Design review: a minibinder against a four helix bundle protein from Flavobacteriia

Target sequence: MAKIENFEDLEVWKSARILTKKVYLDFNVNKDYGFKDQIQRCSVSVMNNIAEGFCRNGDKEFHQYLKVAKASCGELKSMYYLAEDIQYINVDTAIERRLEANNLMNGIGKFMQYLRNSNKK

Starting binder sequence: DEIEDFLFFIHIILQFFATELFRNGGNTEILRIIQALIDVVLDLQDIVDDEDDDDDEEEERRRRRQ

A model of the two together, with the target as the first chain:
């Protein structure tokens, strides 16, 4: 029996969902629709690559989707530097979001290691 | 594998210090330094993961020859 039967039970997915909500709320009233669209899509990409990868048939393919999710999380982190620089969000929020992105990236990395080790059995 | 475990552990330590410093209203410049260290650790994790992918492909080819 698999330990995780649904992507909704994955800690990395739960973390991505929480972070995505924060990203939407951070820019909810922002009128720079181009920037808003990009950063919000980037955060959704993290969630969806985790979910889509889980639904694929094979841990190796799932690993590749997780690599994309991790990269999207890095893009999100990058955009919070810009958001801070142009004062779309305050410094404290930008720092907090980058720390949250870093934690998620590490969690995705640990899960990728878990999948590799499971395949060796 | 042991290198990956070490890198994950170091990240957890750095993340903990940065989070606690942030929650206590700590110096922004120190937070930026810790962030830079975390960035290096994350980059190293990616390098190790790429190397492990290469090793897995070689092991898979070897297995198919047997």
């Amino acid at each position: 029996m698999a330990k995780i039967e649904n992507f909704e039970d994955l800690e990395v997915w739960k973390s991505a969902r929480i972070l995505t909500k924060k990203v939407y709320l951070d820019f909810n009233v922002n009128k720079d629709y181009g920037f808003k669209d990009q950063i919000q899509r980037c955060s959704v990409s993290v969630m969806n690559n985790i979910a889509e990868g889980f639904c694929r048939n094979g841990d190796k393919e799932f690993h590749q989707y997780l690599k994309v999710a991790k990269a999207s999380c890095g893009e999100l982190k990058s955009m919070y530097y810009l958001a801070e620089d142009i004062q779309y969000i305050n410094v404290d929020t930008a720092i907090e979001r980058r720390l949250e992105a870093n934690n998620l990236m590490n969690g995705i990395g640990k899960f990728m290691q878990y999948l590799r080790n499971s395949n060796k059995k | 594998d042991e290198i990956e475990d070490f890198l994950f552990f170091i990240h957890i330590i750095l993340q903990f210090f940065a989070t606690e410093l942030f929650r206590n209203g700590g110096n922004t410049e120190i937070l930026r330094i810790i962030q830079a260290l975390i960035d290096v650790v994350l980059d190293l994790q990616d390098i190790v993961d790429d190397e492990d992918d290469d090793d897995d492909e070689e092991e898979e080819r070897r297995r198919r020859r047997q």

All structures and binding effects described here were computed, and none was measured.

The first design combined Q15G, Q35Y and E60L, and here the mutations lowered predicted binding sharply. No reliable complex emerged. In the parent, the starting binder, Q15 hydrogen-bonded to the backbone of target L99 and lay against N103, while E60 formed a salt bridge with target K60. Neither replacement could make those polar bonds, and glycine may also have loosened the first helix. Tyrosine added bulk where binder Q35 had only grazed the target. The three effects could not be separated.

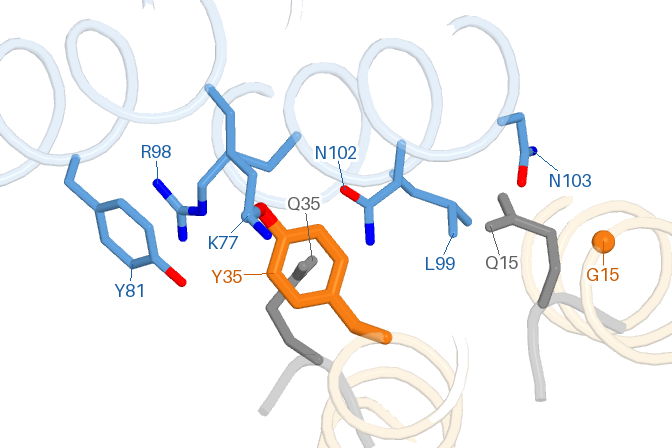
Q35Y and Q15G near target Y81, R98, L99 and N103, with old side chains gray, new ones orange and target residues blue. These views use one predicted model apiece and draw its polar contacts as dashes; the text follows the consensus of the predictions, so the two can differ.

D49E, D53E and E60R together were likely a setback. Binder E49 kept the hydrogen bond to target H63 and the salt bridge to R116, but lost a backbone hydrogen bond to R116. Binder E53 held target K67, gave up R116 and reached H63. Binder R60 put a positive charge beside target K60, replacing attraction with repulsion, a plausible though unisolated cause.

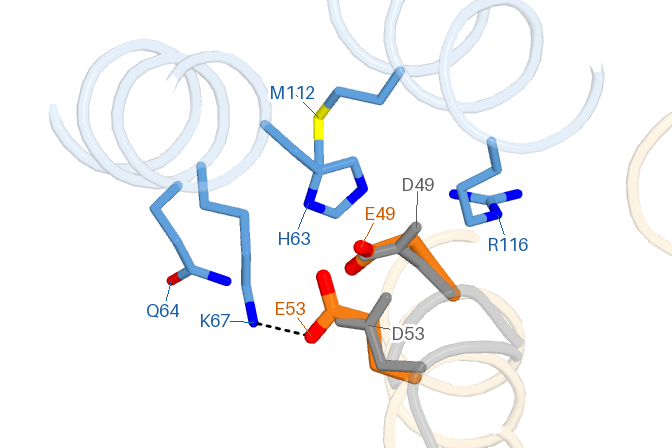
D49E and D53E with target H63, K67 and R116.

Following F8M, A18L and D50A, the target was expected to be bound far worse than by the parent. The binder could no longer be placed with confidence. Its F8 ring had covered target G109, K110 and Q113, its A18 had sat against L99, and its D50 had paired with K67. Losing a flat ring, crowding a small position or removing a charge could each have contributed.

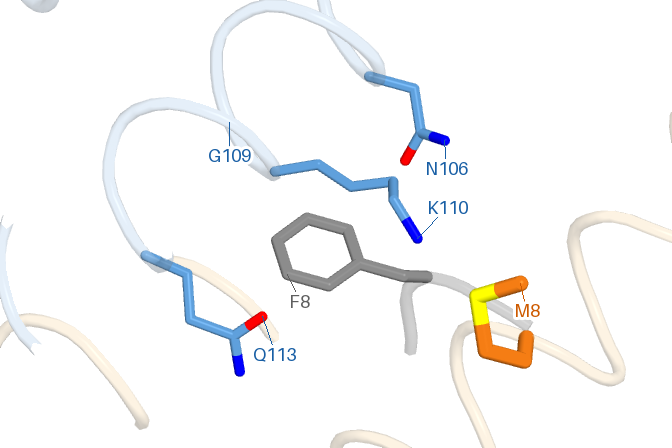
F8M, laid onto the parent's pose, with target G109, K110 and Q113.

The D49W change hurt predicted binding. Tryptophan lay against target H63, M112 and R116, but made none of the aspartate's hydrogen bonds or its salt bridge. Binder D56 also lost its bridge to target R116, although E4 and D52 gained bridges there. This basic patch apparently suited a small acid better than a large ring.

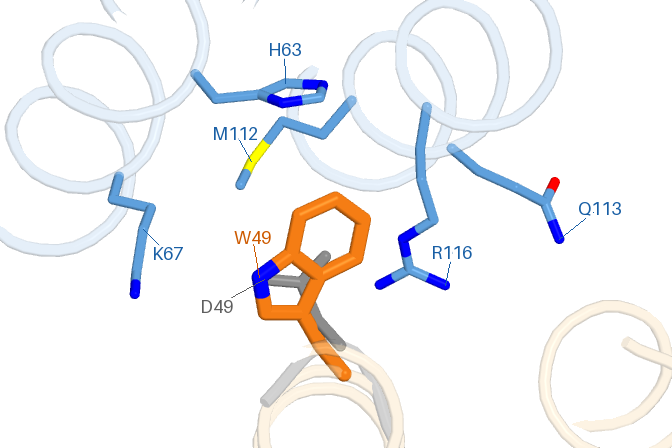
D49W with target H63, M112 and R116.

Q45T, on its own, greatly weakened predicted affinity for the target. Binder Q45, on the second helix, had hydrogen-bonded to target N106, and with threonine the model found no dependable binding mode. Threonine is probably too short to make that bond, and its branched side chain is less comfortable in a helix.

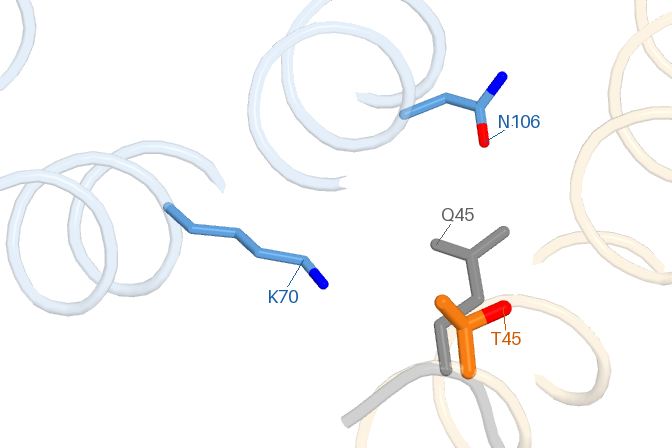
Q45T with target K70 and N106.

Here Q35M raised predicted binding. The binder's glutamine had only brushed target Y81, R98 and L99, whereas methionine settled against I95, R98 and L99. A flexible, nonpolar side chain seemed to suit this partly hydrophobic stretch of helix, enough to outweigh the loss of the salt bridge between binder R32 and target E84. This design became the parent.

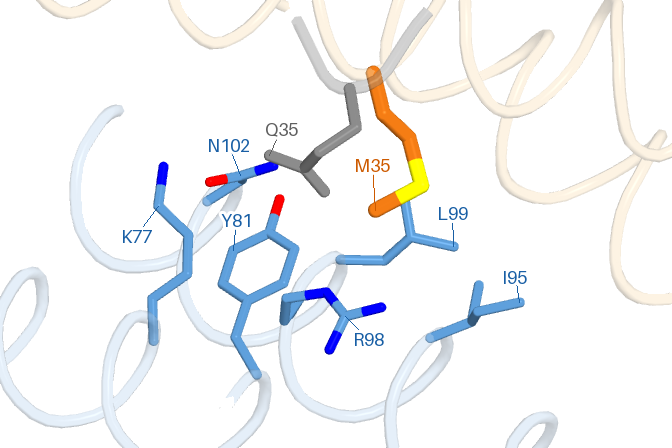
Q35M with target Y81, I95, R98 and L99.

L42F was likely a major setback. Phenylalanine touched the same target residues as leucine, N102, M105 and N106, while binder H11 lost its packing against N102 and binder M35 slipped off I95. The larger ring may have nudged its neighbors out of place, but these modest contact changes did not explain so large a drop.

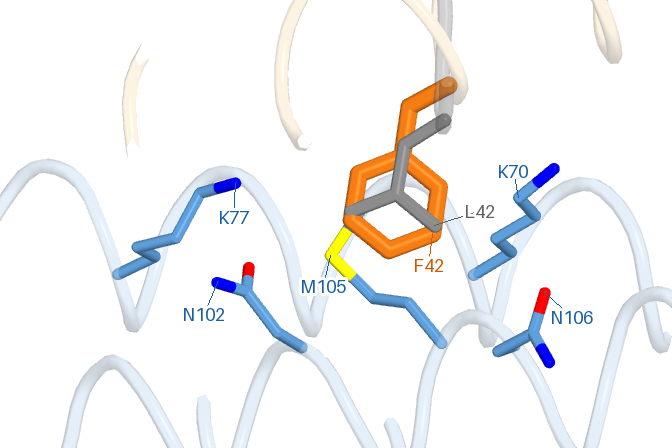
L42F with target N102, M105 and N106.

With F22V, I38D and Q45E, the target was predicted to be bound much less well than by the parent. The complex became too uncertain to read. Binder F22 had spanned target D92, I95, E96 and L99, more surface than valine could cover. I38D put a charge where isoleucine had rested against target N102, and Q45E removed the amide that had bonded to target N106. Any of these could have been responsible.

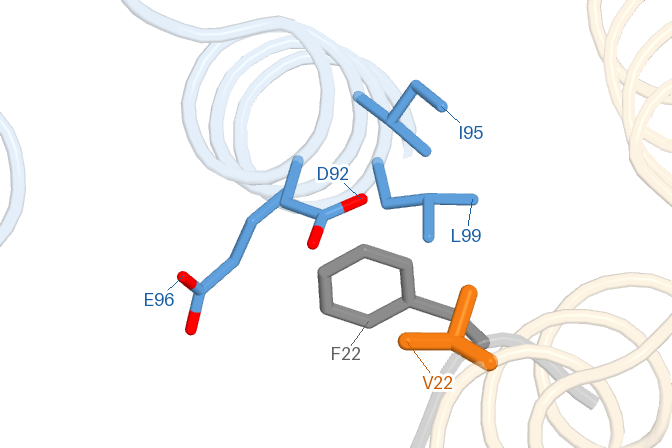
F22V, laid onto the parent's pose, with target D92, I95, E96 and L99.

The E4M, F22H and E59D mutations badly hurt predicted binding. The model did not settle on an interface. Binder E4 had touched target Q113, and E59 had no lasting contact. F22H, which put a smaller, more polar ring over target I95 and L99, was the natural suspect, although it was not tested alone.

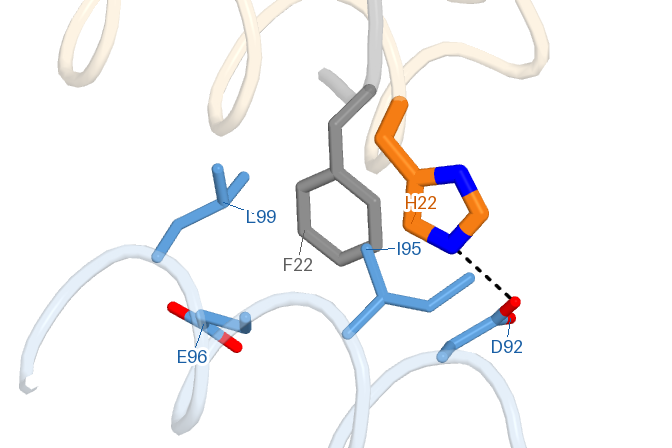
F22H with target D92, I95, E96 and L99.

D5E, A18Y and F22Y left predicted affinity about as it was. Binder Y22 hydrogen-bonded to target D92 and kept I95, while Y18 covered I95 and L99. Against that, binder M35 lost both of those nonpolar contacts, and E5 lacked the aspartate's hydrogen bond to target Q113. The tyrosines seemed to take over the methionine's patch rather than add to it. The mutations were not kept.

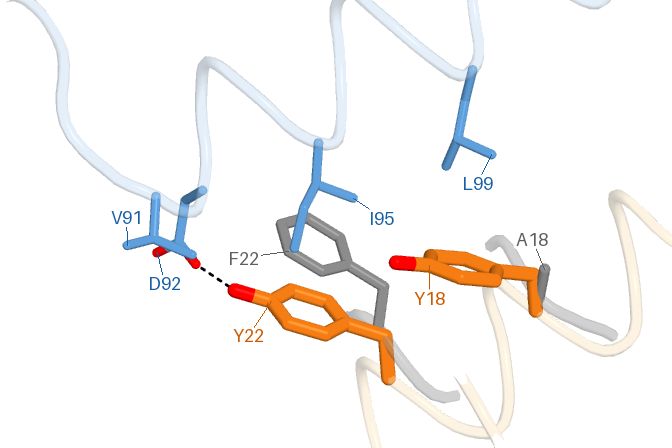
F22Y and A18Y with target D92, I95 and L99, the old binder laid onto the new pose.

Here D53E kept predicted binding steady. The longer acid retained the salt bridge to target K67 and exchanged R116 for a hydrogen bond to Q64, while binder E4 and D52 picked up bridges to R116. Neighboring acids could apparently stand in for one another. This also suggested that D49E or E60R had caused the second design's loss. The parent kept D53.

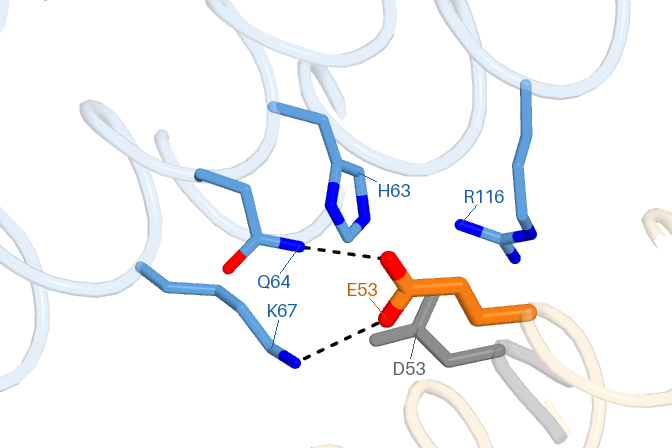
D53E with target Q64, K67 and R116.

D5E, Q15L and F22Y were likely a severe setback. No trustworthy placement was found. D5E and F22Y had been tolerated alongside A18Y, which pointed toward Q15L: leucine could not replace the glutamine's hydrogen bond to the backbone of target L99. However, binder Y22 might instead have depended on Y18, which this design lacked.

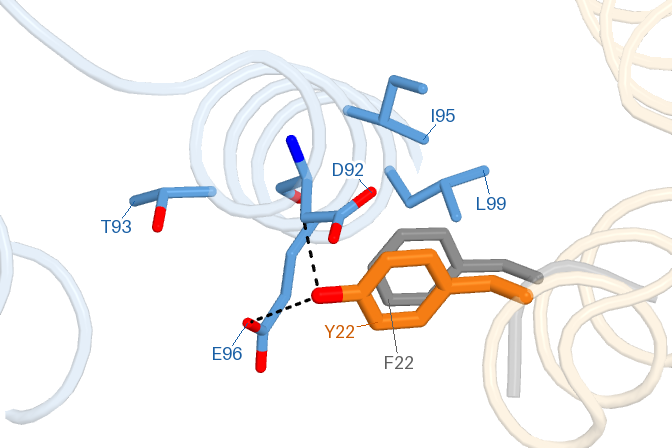
F22Y with target D92, I95, E96 and L99.

Following E4M, I38Q and Q66N, the target was expected to be bound better than by the parent. Binder Q38 stayed against target N102 and added a hydrogen bond, an amide pairing that isoleucine could not offer. Binder M4 touched target Q113 as glutamate had, and N66 stayed clear of the target. Binder Q45 gained a hydrogen bond to target K70, while D5 lost its bond to Q113. I38Q was the most plausible contributor, though it was not isolated. All three were carried forward.

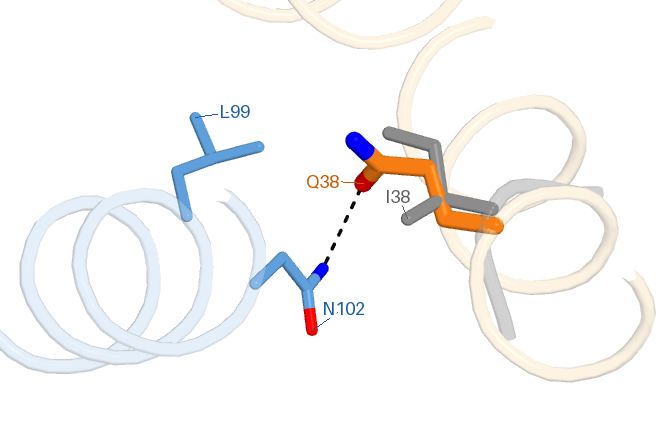
I38Q with target L99 and N102.

The M35W, L42A and D52W mutations strongly hurt predicted binding. The modelled complex was unreliable. Tryptophan may have been too bulky where binder M35 had fitted against target I95, R98 and L99, and alanine would have left a gap where L42 had met N102 and M105. D52W added another large ring beside target R116. The blame could not be divided among them.

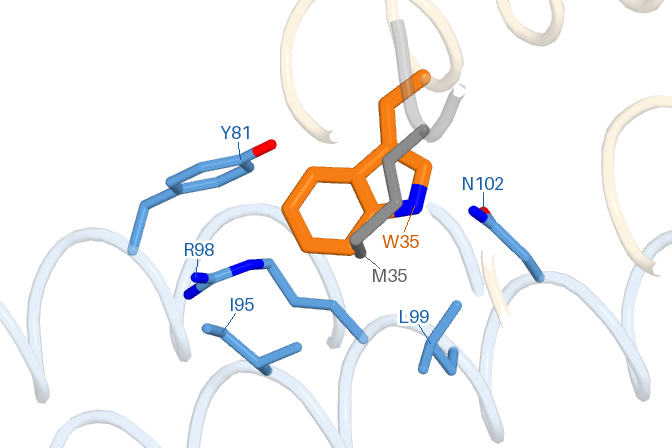
M35W with target I95, R98 and L99.

T28R, D52L and D56E improved predicted affinity for the target. Binder T28 had made no persistent contact, but arginine reached target D92 for a salt bridge and lay along I95. At the other end of the second helix, L52 stayed against target R116 without the earlier backbone hydrogen bond, and E56 added packing to its salt bridge with R116. Both ends plausibly benefited from pairing opposite charges and covering nonpolar atoms. The three mutations entered the parent together.

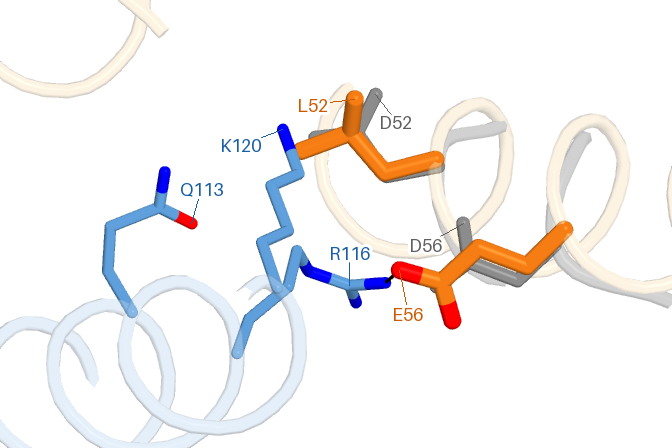
D52L and D56E with target Q113, R116 and K120.

Here E2P, I30V and D53E held predicted binding roughly level. Binder positions 2 and 30 had no stable contact with the target before or after. Binder E53 again kept target K67 and traded R116 for Q64. Binder D49 lost its backbone hydrogen bond to target R116 at no evident net cost, so that bond seemed less important than its side-chain contacts. The parent was unchanged.

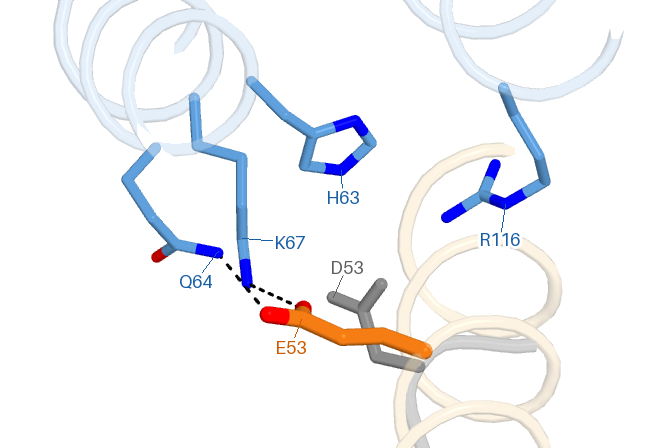
D53E with target Q64, K67 and R116.

M4T, L42W and D49Y were likely a large step backward. Binder T4 gained a hydrogen bond to target Q113, and W42 bonded to N106 while reaching K70. However, binder Q45 lost its bonds to those same two residues, suggesting that the tryptophan had displaced it, and H11 lost its packing against target N102. Binder Y49 lay against target Q113 and R116 but gave up the H63 hydrogen bond and the salt bridge. Both aromatic mutations echoed earlier losses at their positions, and the design was dropped.

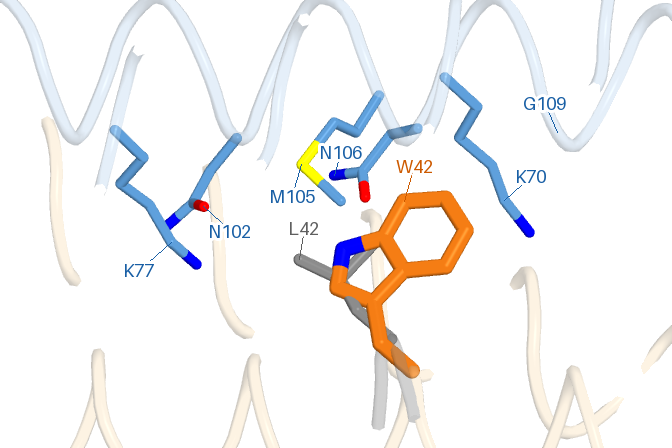
L42W with target K70, N102, M105 and N106.

The best design overall carried E4M, T28R, Q35M, I38Q, D52L, D56E and Q66N. It had a confidently modelled interface and was predicted to bind far better than the starting binder.

Final binder sequence: DEIMDFLFFIHIILQFFATELFRNGGNREILRIIMALQDVVLDLQDIVDDELDDDEEEEERRRRRN

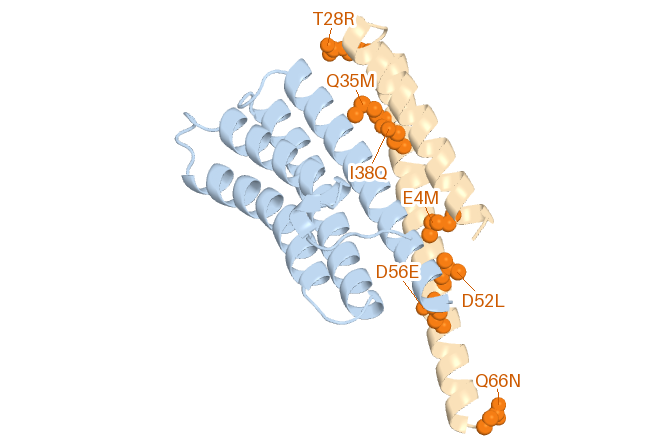
The whole final complex, with the target pale blue, the binder pale orange and side chains that differ from the start as orange spheres.

The predictions favored a binder matched to three regions of the target. Around target I95 and L99, they favored flexible, nonpolar methionine at binder position 35, a gain shown by a single mutation. They also favored an aromatic ring at 22, either phenylalanine or tyrosine accompanied by Y18, and an arginine at 28 to reach target D92.

Along the middle, around target N102 and N106, they favored leucine at binder position 42 and glutamine at 45, both costly to change even singly. Glutamines at 15 and 38 supplied further hydrogen bonds, and F8 covered target G109, though the evidence for these three came only from combined mutations.

Facing target K60, K67, K70, K77 and R116, the predictions favored acids at binder positions 39, 46, 49, 50, 53, 56 and 60, of which 39 and 46 were never varied. Aspartate suited 49, either acid served at 53, and leucine was accommodated at 52. The predictions argued against aromatic rings at 42 and 49 and against shortening Q45. Less directly, they also disfavored large rings at 35, loss of the amide at 15, and a positive charge facing target K60.